Researcher: The target is a bacterial glutathione peroxidase: MNEASKTMSDQFPDRLSVNPSSPYYNEEILARDVGIRFKGVEKTNVEEYCISEGWVRVTAGNAKDRFGNPLTIKVHGPVEPYFRDKAAS

The starting antibody Fv is: VH: QVQLVQSGAEVKKPGASVKVSCKAFGYAFTRFLIHWVRQAPGQGLEWVGWINAGDGDTNYAQKFQGRVTMTRDTSISTAYMELSRLRSDDTAVYYCARSFRQGTPLDIWGQGTMVTVSS VL: DIQMTQSPSSVSASVGDRVTIACRASESVYDYLNWYQQRPGKAPQLLIYAATNLQSGVPSRFSGSGSGTDFTLTINSLQPEDFATYYCQQTYSLPYTFGGGTKLEIK

Computed backbone of the complex, before any changes:
Amino acid sequence: MNEASKTMSDQFPDRLSVNPSSPYYNEEILARDVGIRFKGVEKTNVEEYCISEGWVRVTAGNAKDRFGNPLTIKVHGPVEPYFRDKAAS
Amino acid sequence: QVQLVQSGAEVKKPGASVKVSCKAFGYAFTRFLIHWVRQAPGQGLEWVGWINAGDGDTNYAQKFQGRVTMTRDTSISTAYMELSRLRSDDTAVYYCARSFRQGTPLDIWGQGTMVTVSS
Amino acid sequence: DIQMTQSPSSVSASVGDRVTIACRASESVYDYLNWYQQRPGKAPQLLIYAATNLQSGVPSRFSGSGSGTDFTLTINSLQPEDFATYYCQQTYSLPYTFGGGTKLEIK
Repeated sequence: MNEASKTMSDQFPDRLSVNPSSPYYNEEILARDVGIRFKGVEKTNVEEYCISEGWVRVTAGNAKDRFGNPLTIKVHGPVEPYFRDKAAS
Repeated sequence: QVQLVQSGAEVKKPGASVKVSCKAFGYAFTRFLIHWVRQAPGQGLEWVGWINAGDGDTNYAQKFQGRVTMTRDTSISTAYMELSRLRSDDTAVYYCARSFRQGTPLDIWGQGTMVTVSS
Repeated sequence: DIQMTQSPSSVSASVGDRVTIACRASESVYDYLNWYQQRPGKAPQLLIYAATNLQSGVPSRFSGSGSGTDFTLTINSLQPEDFATYYCQQTYSLPYTFGGGTKLEIK
């Protein structure tokens, strides 16, 4: 891992959402390739995280809401966001 | 930054087909729906349908069912709308626009593609 | 299909005026109602979503109100750049439908 692939929380907001309607949406950060390590392992399809409260929001299997959108749940544990992009390479 | 860029204007004869492209920049293309909305000259907006850029699922307005096909290529973050058996009343500007999921607004729009169908 | 009816179809007003545009749905769409601005020759832009929420970057002189079947877009202190056509849209039920538009002309 090079310096540009940092996983330290100091470079990320405490809470971040991919939903443009969320107050925690951040277009500038999300324009970069953001990854999430949850409990030390990369977790895909994370829609939102909170470091201080220690959770990620992910899809809950095949469950759907009334519109047919995937339902989501919070899963608690340590969260480490990082950039996957190649800006430093 | 975040934007949708569409292919250029098309002139077609009745009975032909047209395929319009919509390339996404600056966001995770596969997390969003891409809608197609058209506007005939001097007229309002008409929803054509959407494609889920992630899984390729589609939903079309009934009036276009059987004539429209929406596809996407995730490797180049591009959505397509193909409309067949064109008629003169298909003359319109065709917009692509994204939404986060069903029920959510169309928050980013492409610049539009003029499709003219004339004898 | 849910029909969206806008009124008036056009309005002429002066800079500084307060303008109100109405949108009525043929059946309840709850708060799944969005407003768009389309300047001449441009793509539509999102102004208001979920009936009342101002999209990021939209001036605070714009506001939305209503729920169910009756909705209102209000522009306080009209500016020259507000010359445009305004559309409501429901996203409650497929097919998604737009109102017929309201053309705002600045005197």

Modeller: All structures here are generated by a model, and all effects on binding are predicted from them rather than measured.

Researcher: Numbering sequentially along each chain, heavy (HC) and light (LC), what does HC p.Asp107Leu do?

Modeller: It is predicted to be very damaging. Asp107 in CDR-H3 only grazes target Pro20, yet with leucine the antibody has no reliable placement. So slight a contact doesn't explain the loss; the aspartate may instead support the loop's shape.

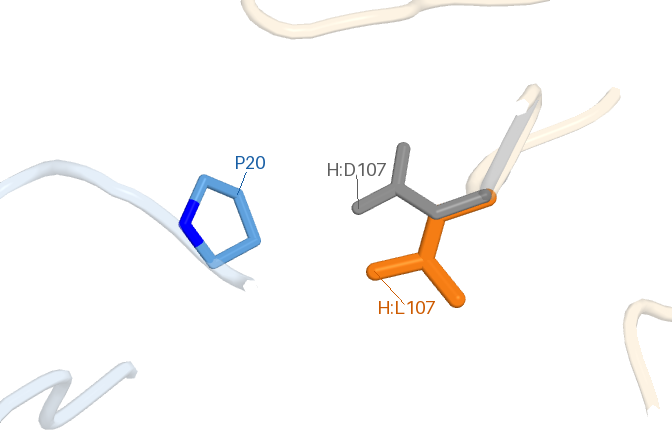
HC p.Asp107Leu is overlaid on the parent's pose near target Pro20, with the old side chain gray, the new one orange and the target blue. Dashes in these pictures mark polar contacts in a single prediction; only those that persist from model to model count as bonds in the text.

Researcher: What about HC p.Phe100Trp?

Modeller: Computed binding is essentially unchanged, so the parent stays. Phe100 in CDR-H3 rests against target loop residues Val18, Asn19 and Pro20. Tryptophan keeps these contacts and reaches target Glu47, while HC Arg101 picks up target Pro70. A larger ring seems to fit without adding much.

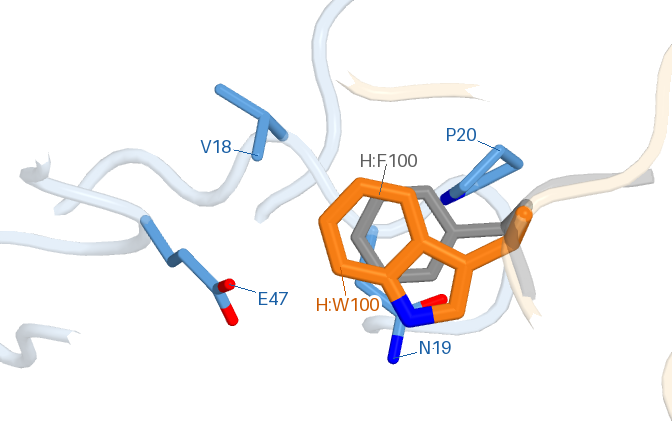
HC p.Phe100Trp is shown with target Val18, Asn19, Pro20 and Glu47.

Researcher: And HC p.Arg31Ser and p.Arg101Gly with LC p.Tyr32Trp?

Modeller: That set comes out far behind in the prediction. In the parent, HC Arg31 touches target Val18 and hydrogen-bonds to the Val46 backbone, HC Arg101 forms a salt bridge with target Glu47, and LC Tyr32 lies against target Phe67. The variant has no dependable pose. Losing the arginine contacts is a plausible cause, but the substitutions can't be separated.

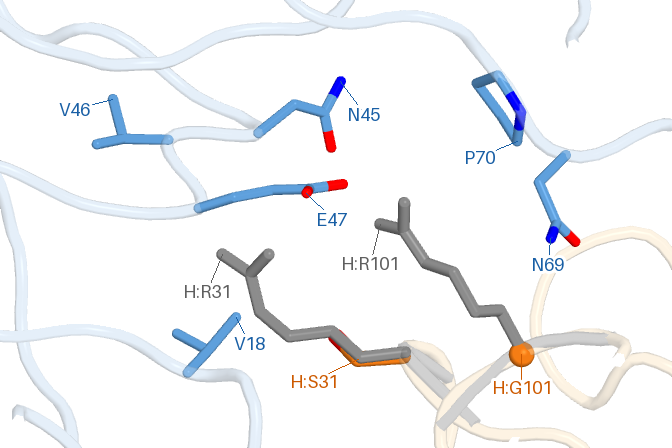
HC p.Arg31Ser and p.Arg101Gly are overlaid on the parent's pose beside target Val18, Asn45, Val46, Glu47, Asn69 and Pro70.

Researcher: How does HC p.Phe100Tyr fare?

Modeller: It is predicted to be tolerated, with no real gain, and isn't kept. The ring still covers target Val18, Asn19 and Pro20, and tyrosine adds a hydrogen bond to Glu47. That bond may only repay the cost of taking polar groups out of water.

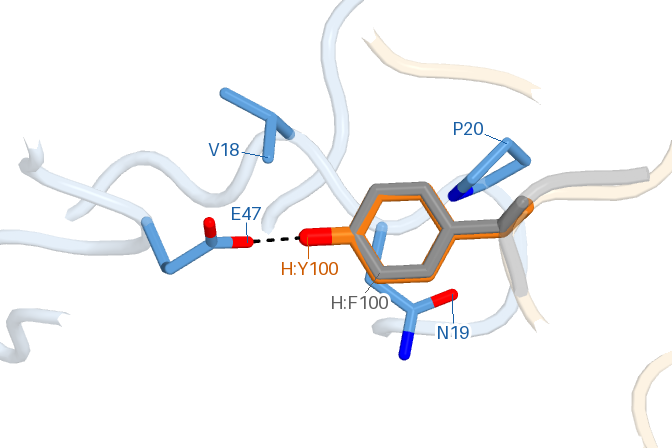
HC p.Phe100Tyr appears with target Val18, Asn19, Pro20 and Glu47.

Researcher: What happens with HC p.Arg31Ile, p.Phe32Trp and p.Arg98Thr together?

Modeller: Computed binding goes down sharply, and no trustworthy pose emerges. The round alters both Arg31's contacts with target Val18 and Val46 and Phe32's packing against target Pro20. It also removes Arg98 of CDR-H3, which brushes target Pro20 and Tyr25. Any of these could be responsible.

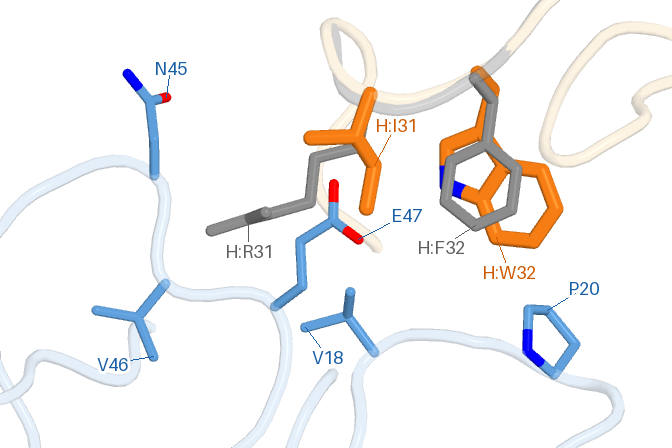
HC p.Arg31Ile and p.Phe32Trp are placed on the parent's pose with target Val18, Pro20, Asn45, Val46 and Glu47.

Researcher: And HC p.Gly26Trp with p.Arg101Ser?

Modeller: The pair is expected to hurt. Gly26 in CDR-H1 scarcely meets target Ala31, whereas Arg101 pairs with target Glu47 and leans on Asn69. The variant's placement is uncertain. Serine cannot make that salt bridge, though the bulky tryptophan could also be at fault.

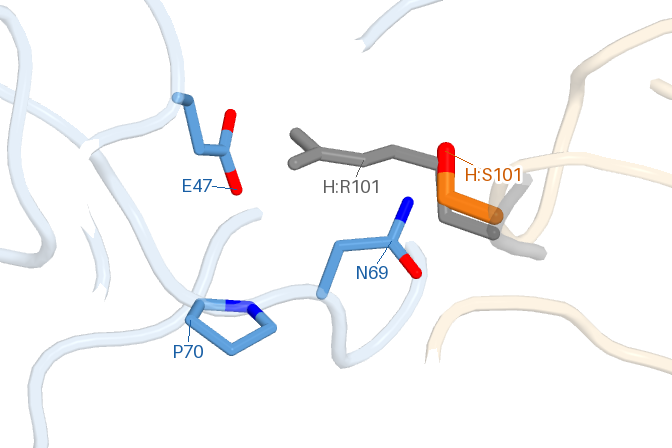
HC p.Arg101Ser is shown with target Glu47, Asn69 and Pro70.

Researcher: What does HC p.Arg31Tyr do?

Modeller: It is predicted to improve binding, and this variant becomes the parent. Tyrosine at this CDR-H1 position retains the contact with target Val18 and the hydrogen bond to the Val46 backbone, and now also packs against Asn45, Val46 and Glu47. A flat, rigid ring probably covers this patch better than flexible arginine. The gain comes despite LC Tyr49 losing touch with target Ser21.

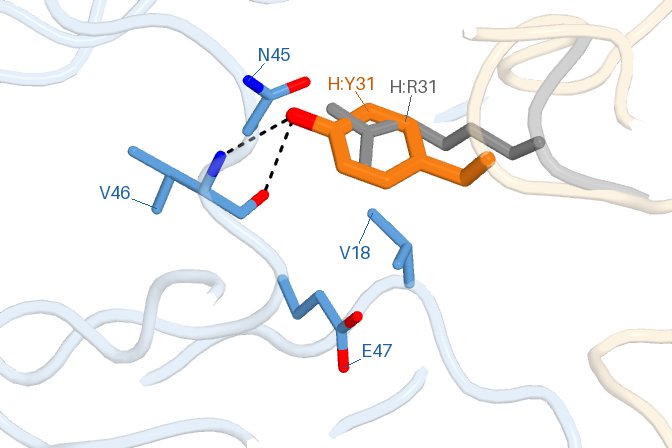
HC p.Arg31Tyr appears with target Val18, Asn45, Val46 and Glu47.

Researcher: How about HC p.Tyr31Arg with p.Gln102Arg?

Modeller: This comes out behind in the prediction, so Tyr31 stays. The restored Arg31 touches only target Val18. In CDR-H3, Arg102 does what glutamine does, packing against and hydrogen-bonding with target Phe67 and Asn69. Given the previous round, losing the tyrosine is the likelier cause.

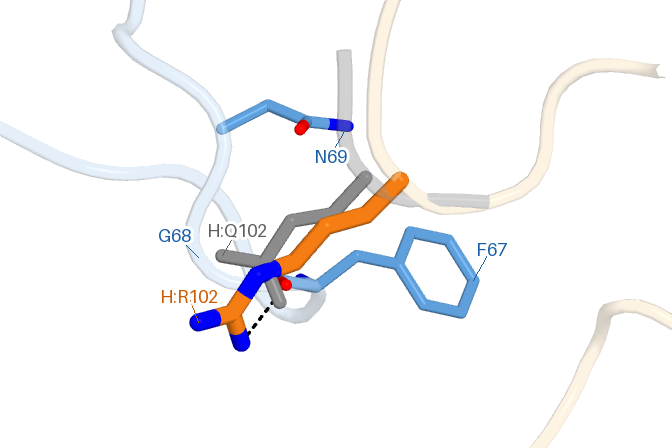
HC p.Gln102Arg is shown with target Phe67, Gly68 and Asn69.

Researcher: What is the effect of LC p.Thr91Val?

Modeller: Computed binding goes up, and valine is carried forward. Neither residue at this CDR-L3 position touches the target consistently, so contacts don't explain it. Replacing a hydroxyl with a methyl might improve packing within the antibody.

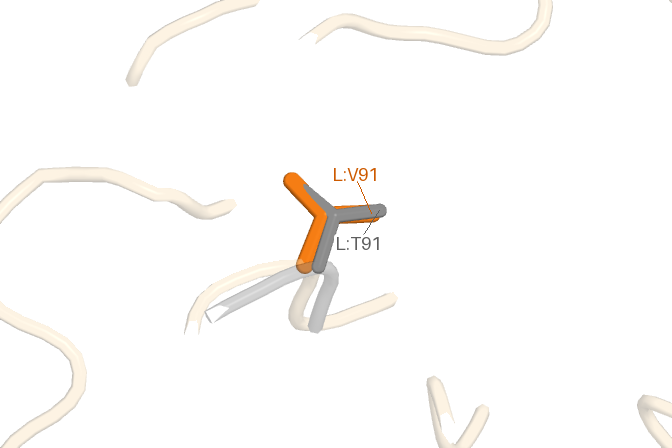
LC p.Thr91Val is shown with no target residue close enough to draw.

Researcher: And HC p.Tyr31Asn with LC p.Tyr49Leu and p.Tyr92Trp?

Modeller: Together they are predicted to impair binding severely. HC Asn31 holds none of tyrosine's contacts with target Val18 and Asn45 through Glu47. LC Leu49, in the framework, just grazes target Ser21, while LC Trp92 lies against target Arg66 and Phe67, where tyrosine only brushes Phe67. The added LC contact apparently cannot make up for the vacated HC patch.

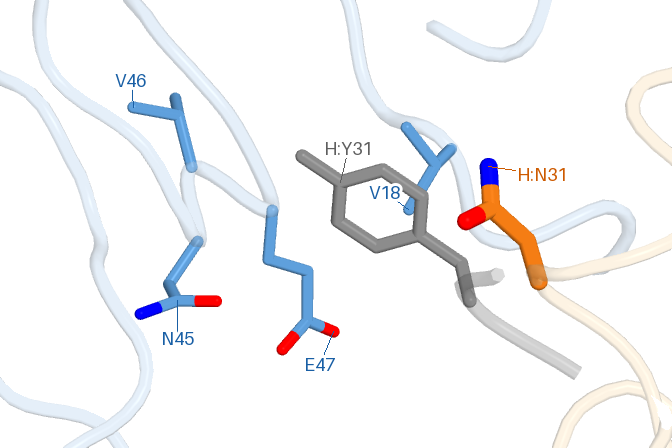
HC p.Tyr31Asn appears with target Val18, Asn45, Val46 and Glu47.

Researcher: What about HC p.Gly26Arg with p.Phe100Tyr?

Modeller: The pair is predicted to be advantageous, and both enter the parent. Arg26 settles against target Ala31, on a helix that glycine only skims. Tyr100 turns phenylalanine's packing against target Glu47 into a hydrogen bond. That substitution alone is neutral in the starting design, so the gain may come from Arg26, the combination or the changed surroundings.

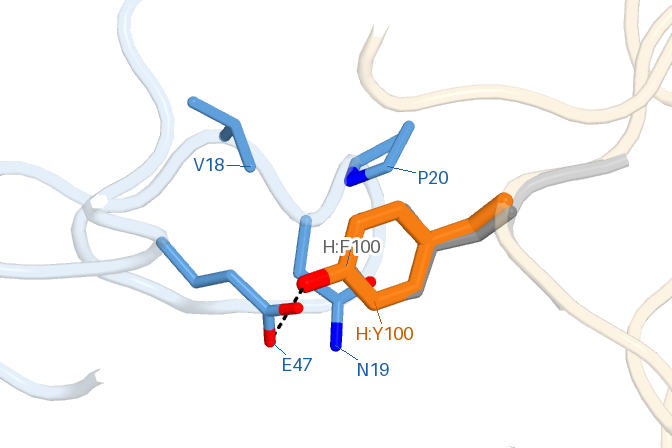
HC p.Phe100Tyr is shown beside target Val18, Asn19, Pro20 and Glu47.

Researcher: How does HC p.Tyr100Asn compare?

Modeller: It falls far behind in the prediction, with no reliable pose. Asparagine can form hydrogen bonds, but is probably too small to cover target Val18, Asn19 and Pro20 or reach Glu47 as tyrosine does.

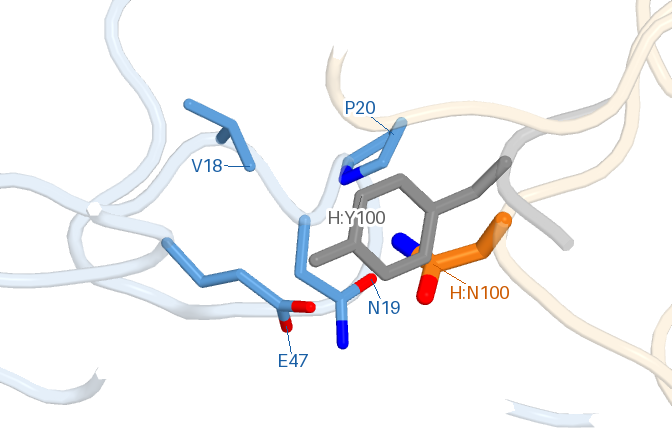
HC p.Tyr100Asn appears with target Val18, Asn19, Pro20 and Glu47.

Researcher: And HC p.Tyr100Met with LC p.Tyr92Leu?

Modeller: This round is expected to hurt badly. HC Met100 still touches target Asn19 and Pro20 but loses Val18 and the bond to Glu47. LC Leu92 keeps the contact with target Phe67. That suggests HC position 100 needs a ring as well as hydrophobicity, although the LC substitution may contribute.

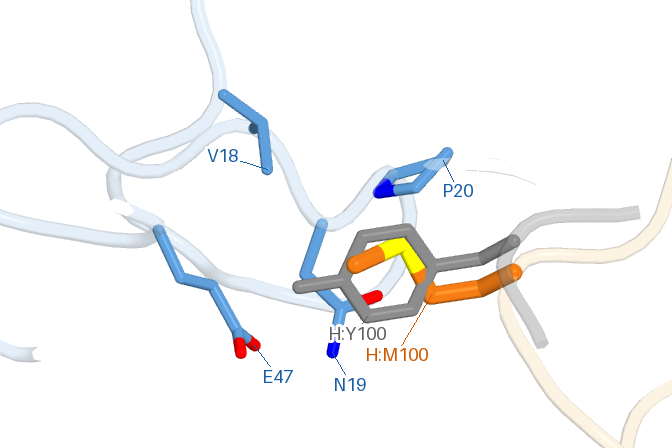
HC p.Tyr100Met is shown with target Val18, Asn19, Pro20 and Glu47.

Researcher: What does LC p.Val91Met do?

Modeller: It comes out level in the prediction, so valine stays. Valine lightly touches target Phe67 in this parent, and methionine makes no lasting contact. HC Arg101 gains target Pro70, again without evident benefit.

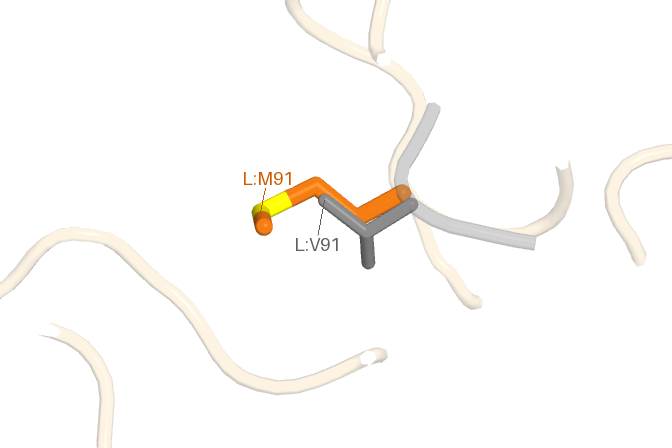
LC p.Val91Met appears with no target residue near enough to draw.

Researcher: What about HC p.Arg26Ser with LC p.Tyr32Val and p.Tyr49Pro?

Modeller: The set is expected to help, and all three are kept. HC Ser26 still meets target Ala31 and LC Val32 still meets target Phe67, so neither contact seems to need a large side chain. LC position 49 has no stable target contact before or after. HC Gln102 gains packing against target Asn69, but no single substitution can take the credit.

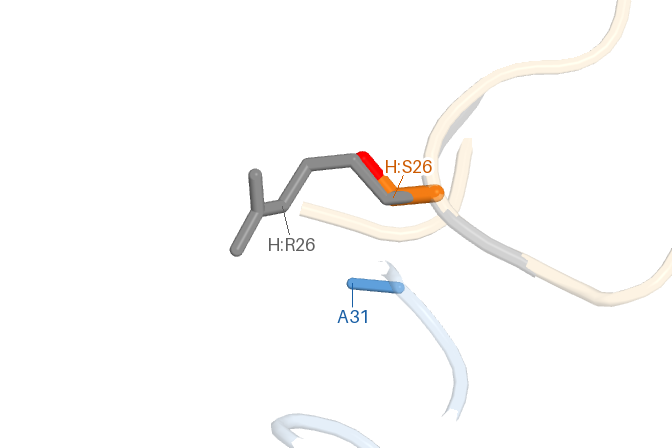
HC p.Arg26Ser is shown with target Ala31.

Researcher: And HC p.Arg98Ile?

Modeller: Computed binding drops steeply, and the parent stands. Arg98 only skims target Pro20 and Tyr25, yet isoleucine leaves no convincing pose. The contacts don't account for that. Arg98 and Asp107 flank the base of CDR-H3, where such residues often pair, so they may brace the loop.

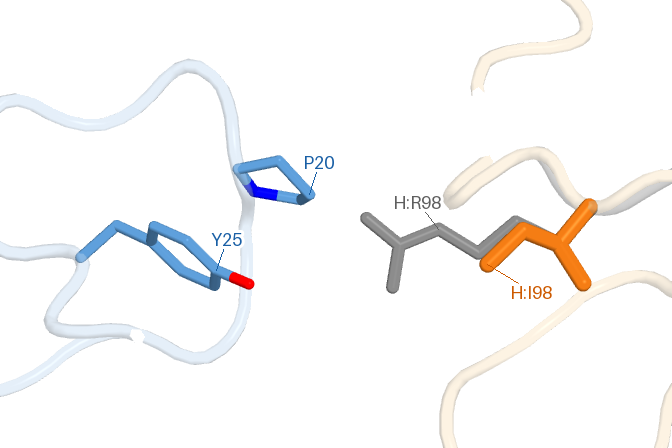
HC p.Arg98Ile is overlaid on the parent's pose near target Pro20 and Tyr25.

Researcher: Which design is best overall?

Modeller: It carries HC p.Gly26Ser, p.Arg31Tyr and p.Phe100Tyr with LC p.Tyr32Val, p.Tyr49Pro and p.Thr91Val. Its interface is confidently modelled, and its predicted binding is far better than the starting design's. Its sequence is: VH: QVQLVQSGAEVKKPGASVKVSCKAFSYAFTYFLIHWVRQAPGQGLEWVGWINAGDGDTNYAQKFQGRVTMTRDTSISTAYMELSRLRSDDTAVYYCARSYRQGTPLDIWGQGTMVTVSS VL: DIQMTQSPSSVSASVGDRVTIACRASESVYDVLNWYQQRPGKAPQLLIPAATNLQSGVPSRFSGSGSGTDFTLTINSLQPEDFATYYCQQVYSLPYTFGGGTKLEIK

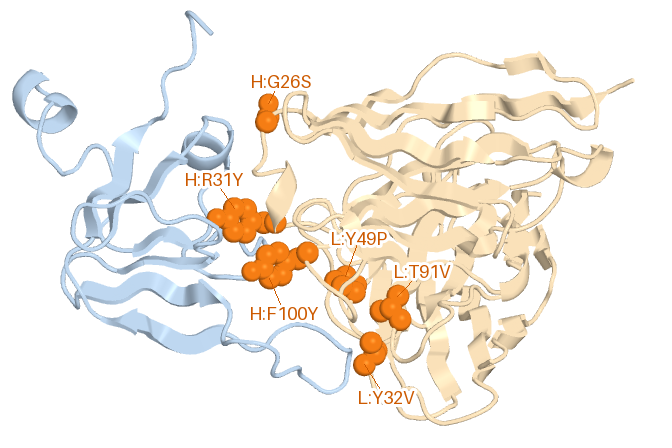
The whole complex shows the target in pale blue and the antibody in pale orange, with side chains that differ from the start as orange spheres.

Researcher: What does this target want from a binder?

Modeller: The predictions favor aromatic rings around target Val18 and Glu47. That means tyrosine at HC 31, bonded to the target's Val46 backbone, and a ring at HC 100 over target Val18 through Pro20, where phenylalanine, tyrosine and tryptophan all fit. The favored design also keeps HC Phe32 on target Pro20, positively charged HC Arg101 opposite target Glu47, and HC Gln102 hydrogen-bonded to target Phe67 and Asn69.

Around that core, LC Tyr92 covers target Arg66 and Phe67, smaller residues appear sufficient at HC 26 and LC 32, and a nonpolar residue is preferred to threonine at LC 91. The predictions argue against nonaromatic residues at HC 31 or 100 and, less certainly, against shortening HC Arg101. They also disfavor hydrophobic replacements for HC Arg98 and Asp107, however little those residues touch the target.